Side-chain changes in a minibinder against a HicB-like antitoxin

The target is a HicB-like antitoxin domain-containing protein from Cytophagales, and the sequence used may be just one domain of it. The site spans a helix, the strands beside it and nearby loops.

Target sequence: MHEMKSRNYKVHITKQEDGGYMANIPSLQHCFSFGETIEEAIEHVKEALEGVLMVMEEKGLPIPDDNDVIEASITISESSSKNRLSNLVSA

Starting binder, 93 residues: SEFEELIEELKKYFEENEDKISEPIKKLIEKQIKHAEKSKRIRKKLLRKLVKEEETKVRRILERLKNGEEIEDLSIDDIEILAIVIAVVLANQ

This is the structural model for those sequences.
Amino acid sequence: MHEMKSRNYKVHITKQEDGGYMANIPSLQHCFSFGETIEEAIEHVKEALEGVLMVMEEKGLPIPDDNDVIEASITISESSSKNRLSNLVSA
Amino acid sequence: SEFEELIEELKKYFEENEDKISEPIKKLIEKQIKHAEKSKRIRKKLLRKLVKEEETKVRRILERLKNGEEIEDLSIDDIEILAIVIAVVLANQ
């Protein structure tokens, strides 16, 4: 089986309050785009990423990737409104 | 406004130096323009993000260019911001 090598990048999607979606690449400081749908936002950020990578290659910069990055999530219940830090300091 | 004057100055600089910009940078800018042109909402979101979060960097980029630095010599982060600025200014209204 021939194995193809590629660079993997994580994409974060943020729903916007006034509609639409922002997509960003966390491993690159300013690689982001917007779309009307999630799919469009991903398409736009992918095109921006490809452009950024071409510029980085032209400049001989080290190119990051997320091939070894694993993402997970943690859910915290917010049932207690009385848990304030000030109660611990007694100031 | 001062920010509108700032991005118009960057537009002028880009237009006067467009033939000196590498093909990868031109393609990055063209993609951002195309995205901003497809949707007035996308253009508005890009502008709002620049004003709210990146104004200091936009000012710094202009000052470096006015001091004689070339677009090719900017950092990758600054080139990304520049591409968004140009897209916002050049997208059809």
């Amino acid at each position: 089986m021939h194995e193809m090598k590629s660079r993997n990048y994580k994409v974060h999607i943020t729903k916007q309050e006034d509609g639409g979606y922002m997509a960003n690449i966390p491993s690159l400081q300013h690689c982001f785009s917007f779309g009307e749908t999630i799919e469009e936002a991903i398409e736009h950020v992918k095109e921006a990423l490809e452009g950024v990578l071409m510029v980085m290659e032209e400049k001989g910069l080290p190119i990051p990737d997320d091939n070894d990055v694993i993402e997970a999530s943690i859910t915290i219940s917010e049932s207690s409104s009385k848990n304030r830090l000030s109660n611990l300091v007694s100031a | 406004s001062e920010f509108e004057e700032l991005i118009e100055e960057l537009k002028k600089y880009f237009e006067e130096n467009e033939d000196k910009i590498s093909e990868p940078i031109k393609k990055l800018i063209e993609k951002q323009i195309k995205h901003a042109e497809k949707s007035k909402r996308i253009r508005k979101k890009l502008l709002r993000k620049l004003v709210k979060e990146e104004e200091t960097k936009v000012r710094r980029i202009l000052e470096r260019l006015k001091n004689g630095e070339e677009i090719e010599d900017l950092s990758i982060d600054d080139i990304e911001i520049l591409a968004i600025v140009i897209a916002v200014v050049l997208a059809n209204q």

All structures and binding effects here were computed, and nothing was measured. Each trial mutated the reference, meaning the best binder so far, and was compared with it.

Trial 1 was H35F+L74F. Binder H35, in helix 2, lay against target H44 and hydrogen-bonded to E47, while loop residue L74 grazed target K59. For this variant, predicted binding strength fell sharply. F35 touched target H44, E47 and A48 but could not hydrogen-bond, a plausible cost since F74 still only grazed K59.

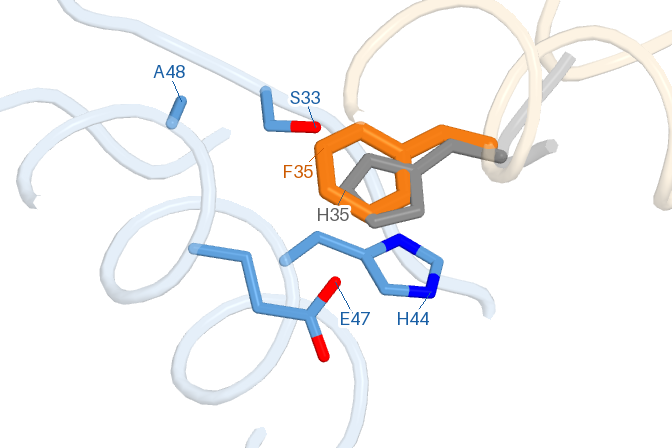
H35F near target S33, H44, E47 and A48, with the old side chain gray, the new one orange and target residues blue. Dashes in these pictures mark polar contacts in a single prediction; the description keeps to bonds found in a majority of the models.

Trial 2 was S39V+I42K. Loop residue S39 hydrogen-bonded to target E36, and I42, in helix 3, rested on target F34. According to the prediction, the variant bound worse than the reference. V39 reached F34, but K42 only brushed target D18, and two binder salt bridges disappeared. Losing the serine hydroxyl or putting charge in a hydrophobic position could each have hurt.

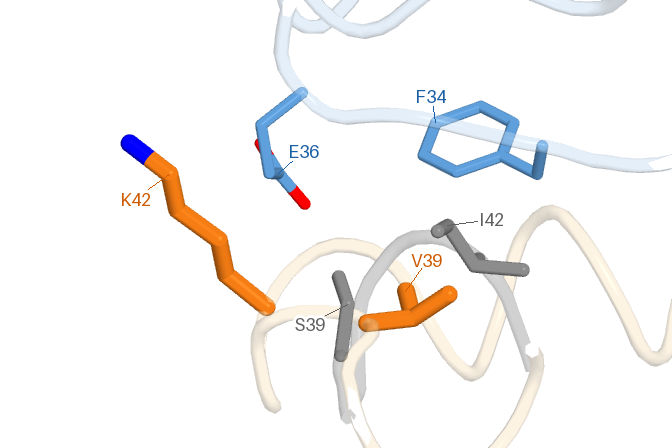
S39V+I42K near target F34 and E36, with the old binder laid onto the new pose.

Trial 3 was R48N+E54R, both in helix 3. R48 formed a salt bridge with target D18, and E54 hydrogen-bonded to target H30. In terms of predicted binding, this was a large step backward. N48 had no steady contact and R54 skimmed target H30 and F32. Binder K45 also lost its bridge to D18, so leaving that acid without both partners may have mattered.

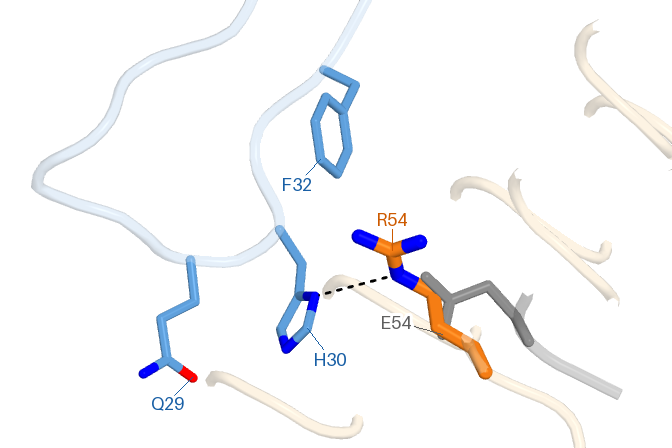
E54R near target Q29, H30 and F32.

Trial 4 was D73E+D77N. Loop residue D73 had no steady contact, and D77, in helix 4, sat against target Q29 and H30. Modelled binding weakened. E73 stayed uninvolved, while N77 kept both contacts and added a hydrogen bond to Q29, so the contacts did not explain the result.

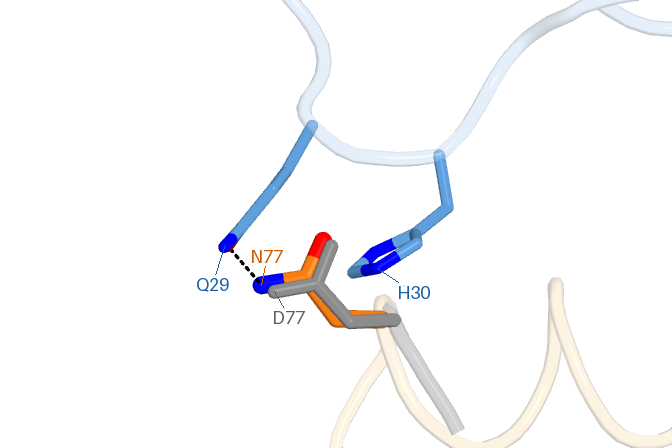
D77N near target Q29 and H30.

Trial 5 was L28M+H35Y, in helix 2. L28 covered target G51 and V52, and H35 met target H44 and E47. The variant was predicted to bind far worse than the reference. Its placement on the target was too uncertain to read contacts from, leaving the cause open.

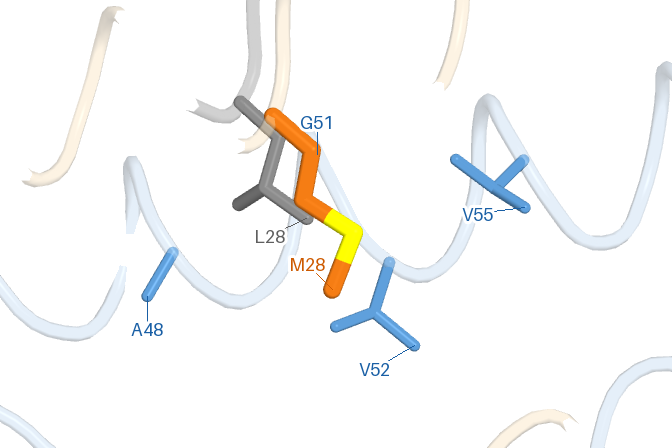
L28M near target A48, G51, V52 and V55.

Trial 6 was K45F+L46F, in helix 3. K45 touched target Q16 and F34, bridged to D18 and hydrogen-bonded to the G19 backbone. L46 touched target F34. For predicted binding, this was an improvement, and it became the reference. F45 lay across target Q16, G19, G20 and F34, and F46 across F32, S33 and F34. Binder Q32 and H35 also gained hydrogen bonds to that strand. Broader coverage of the strands probably outweighed the lost polar contacts.

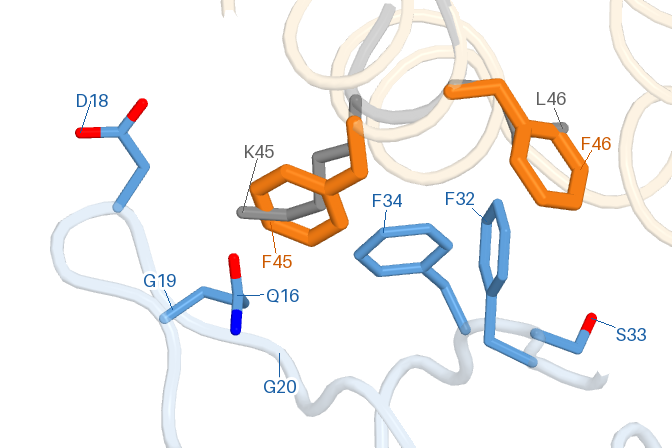
K45F+L46F near target Q16, D18, G19, G20, F32, S33 and F34.

Trial 7 was L28V+K49Q. L28 now touched target G51, V52 and V55, and K49, in helix 3, leaned on target F32. Computed binding strength dropped steeply. Q49 kept its contact, but V28 reached only G51. Glycine leaves a hollow on a helix surface, and valine was probably too short to fill it and reach the neighboring valines.

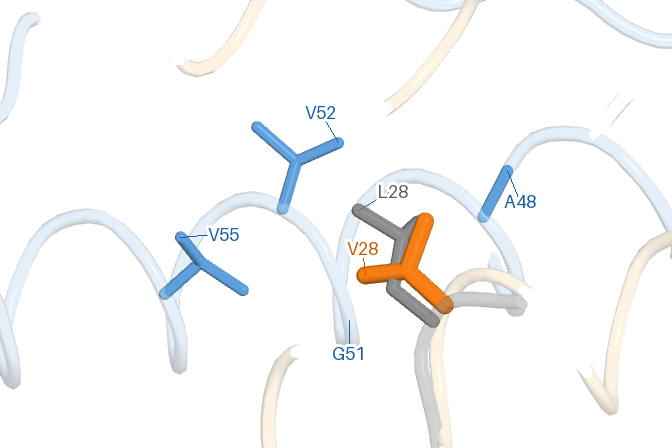
L28V near target A48, G51, V52 and V55.

Trial 8 was F46L+E80L. F46 covered target F32, S33 and F34. E80, in helix 4, touched target H30 and V52 and hydrogen-bonded to the H30 and C31 backbone. According to the prediction, the variant bound about as well as the reference, which stayed. L46 hardly reached F32, while L80 nestled against H30, C31 and V52. A loss at 46 may have offset a gain at 80.

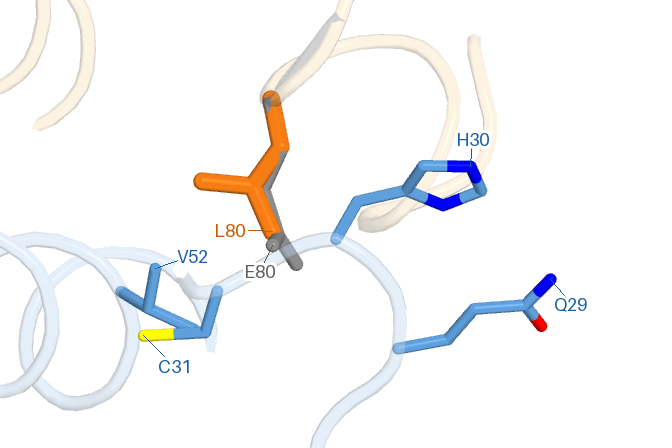
E80L near target Q29, H30, C31 and V52.

Trial 9 was Q32Y+E54F. Binder Q32, in helix 2, hydrogen-bonded to target S33 and the F32 backbone, while E54 by now only grazed target H30. In terms of predicted binding, this was a large improvement and became the reference. Y32 kept the backbone bond and added contact with target A48, and F54 settled on target H30 and F32. Both rings likely buried more surface, though their shares could not be separated.

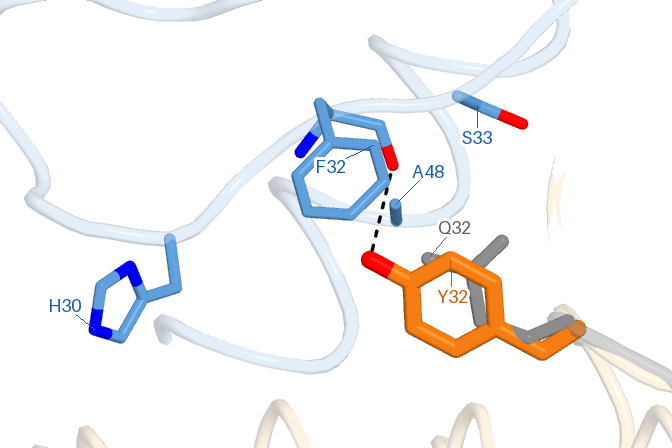
Q32Y near target H30, F32, S33 and A48.

Trial 10 was F46L+E80W. F46 touched target F32 and S33, and E80 still met target H30, C31 and V52. Predicted binding strength declined. L46 again hardly reached F32. W80 touched H30 and F32 and kept the H30 backbone bond but left V52, and binder D77 and I81 lost contacts. Tryptophan may have been too bulky to make up for the smaller residue at 46.

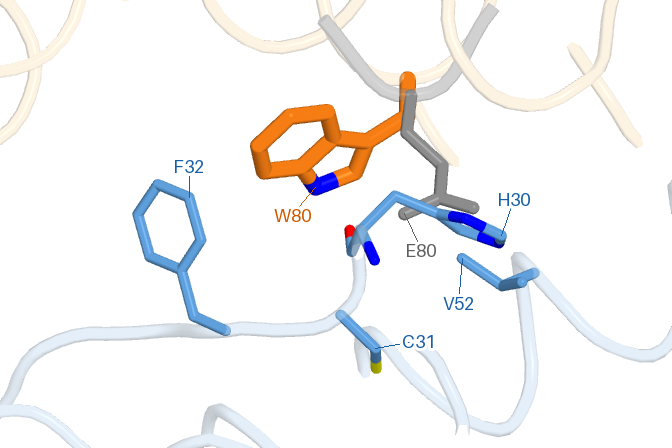
E80W near target H30, C31, F32 and V52.

Trial 11 was F45V+R48W. F45 spanned target Q16, M22, F32 and F34, and R48 bridged to target D18. The prediction had this variant binding far worse than the reference. V45 retained only F34, and W48 found no steady partner. Both the reduced coverage and the missing salt bridge were plausible causes.

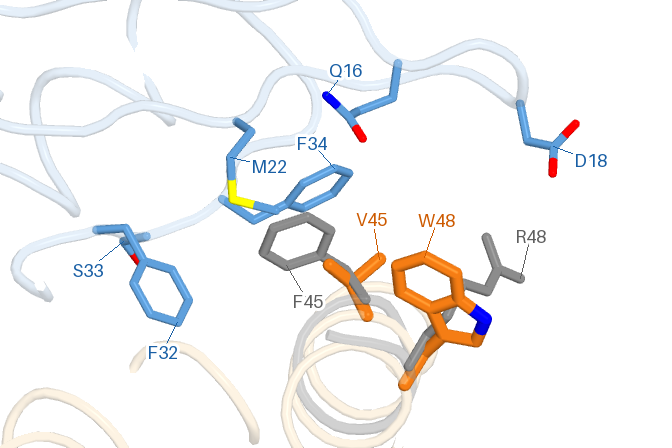
F45V+R48W near target Q16, D18, M22, F32, S33 and F34.

Trial 12 was I76L+E80I, in helix 4. I76 touched target V52, V55, M56 and L61, and E80 held its backbone bonds to target H30 and C31. For modelled binding, this was a step forward, and it became the reference. L76 kept all but V52, while I80 sat on H30 and V52 without hydrogen bonds. Binder K31 also gained a salt bridge to target E50. Burying a hydrocarbon beside V52 probably cost less than burying a carboxylate, although I76L may have contributed.

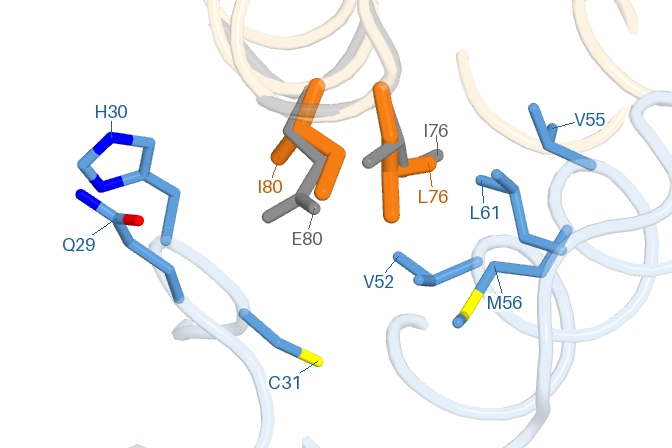
I76L+E80I near target Q29, H30, C31, V52, V55, M56 and L61.

Trial 13 was K44R+D77E. K44, in helix 3, bridged to target D18, and D77 touched target Q29 and H30. Predicted binding strength held about level, and the reference stayed. R44 had no steady contact and E77 kept only H30, suggesting the lost contacts were minor.

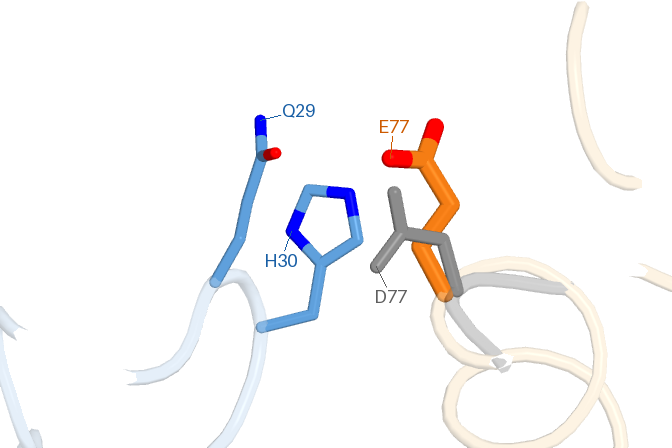
D77E near target Q29 and H30.

Trial 14 was K44F+D77K, again replacing the partners of target D18 and of Q29 and H30. According to the prediction, it bound much like the reference, which was kept. F44 made no steady contact and K77 touched H30. With either charge tolerated at 77, that position seemed to contribute little electrostatically.

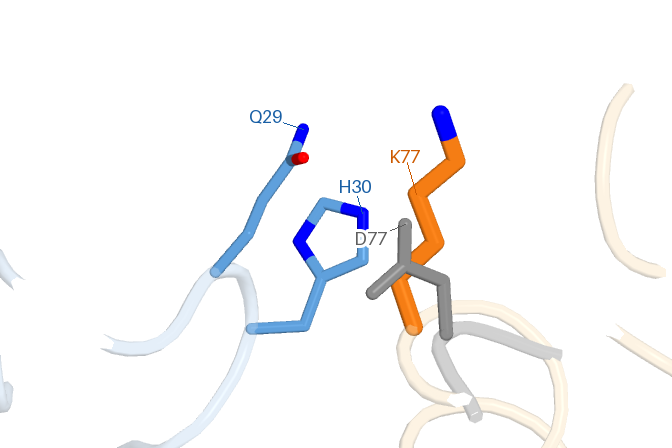
D77K near target Q29 and H30.

Trial 15 was L28I+L74I. L28 covered target G51, V52 and V55, and the L74 backbone hydrogen-bonded to target K59. In terms of predicted binding, this was a step backward. Both replacements kept those contacts, but binder I25 and I79 lost target V55, and K31 lost G51. Isoleucine's branching near the backbone may have disturbed the surrounding fit.

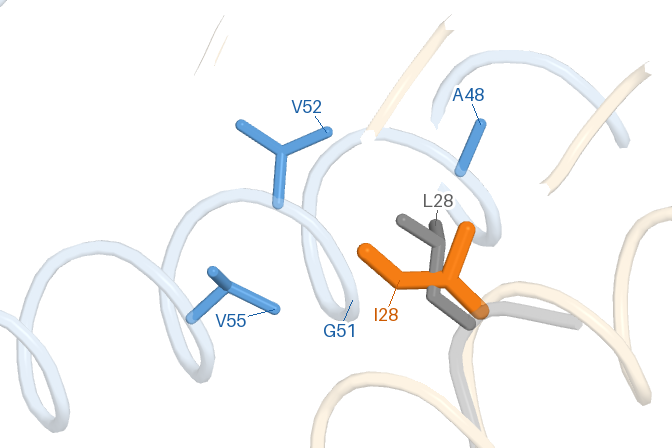
L28I near target A48, G51, V52 and V55.

Trial 16 was F45H+K57Q. F45 lay over target Q16, D18, G19, G20 and F34, while K57, in helix 3, grazed target H30. Computed binding strength was about unchanged, and the reference stayed. H45 touched Q16 and F34 and hydrogen-bonded to the G19 backbone, and Q57 still grazed H30. A smaller ring with a hydrogen bond apparently could stand in for phenylalanine.

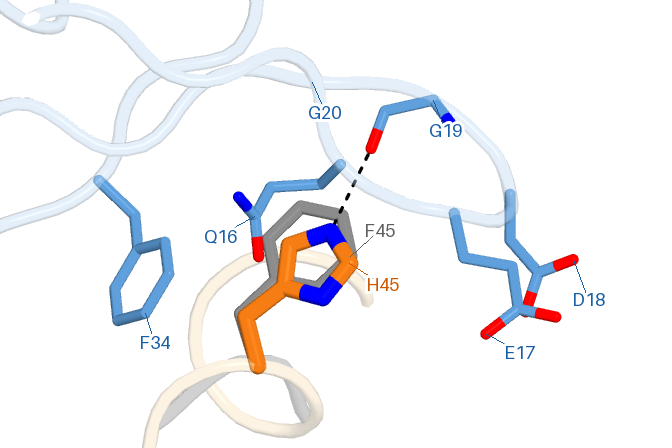
F45H near target Q16, E17, D18, G19, G20 and F34.

The best design came from trial 12 and carried Q32Y+K45F+L46F+E54F+I76L+E80I. It was predicted to bind far better than the start, with a confidently modelled interface.

Final binder: SEFEELIEELKKYFEENEDKISEPIKKLIEKYIKHAEKSKRIRKFFLRKLVKEFETKVRRILERLKNGEEIEDLSLDDIIILAIVIAVVLANQ

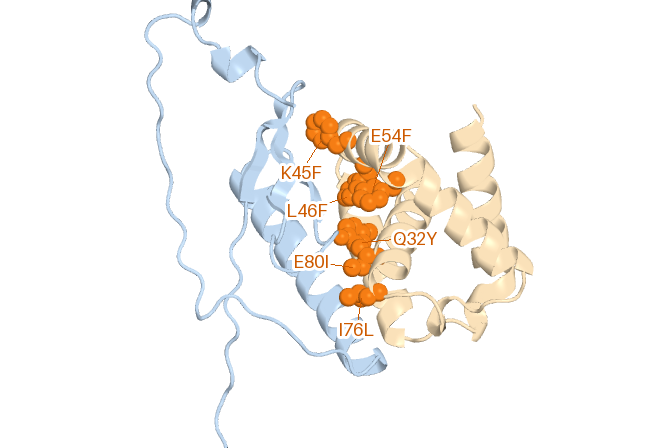
The final complex, with the target pale blue, the binder pale orange and side chains that differ from the start as orange spheres.

Since mutations came in pairs, preferences at single positions are inferences. Over the target's strands and H30, the predictions favored rings: phenylalanine or histidine at binder 45, phenylalanine at 46 and 54, and a tyrosine at 32 that bonded to the target F32 backbone. Along the target helix they favored aliphatic side chains, with leucine at binder 28 over G51, leucine at 76 against V55, M56 and L61, and isoleucine at 80 between H30 and V52.

They also favored keeping binder H35, S39 and R48 as polar partners for target E47, E36 and D18, and binder I42 on target F34. Binder 44 and 57 looked tolerant, as did 77 apart from the unexplained loss with D73E+D77N. The changes to avoid, each seen in a variant predicted to bind worse, were valine, isoleucine or methionine at binder 28, larger rings at 35, lysine at 42, valine at 45, loss of the arginine at 48, arginine at 54 and tryptophan at 80.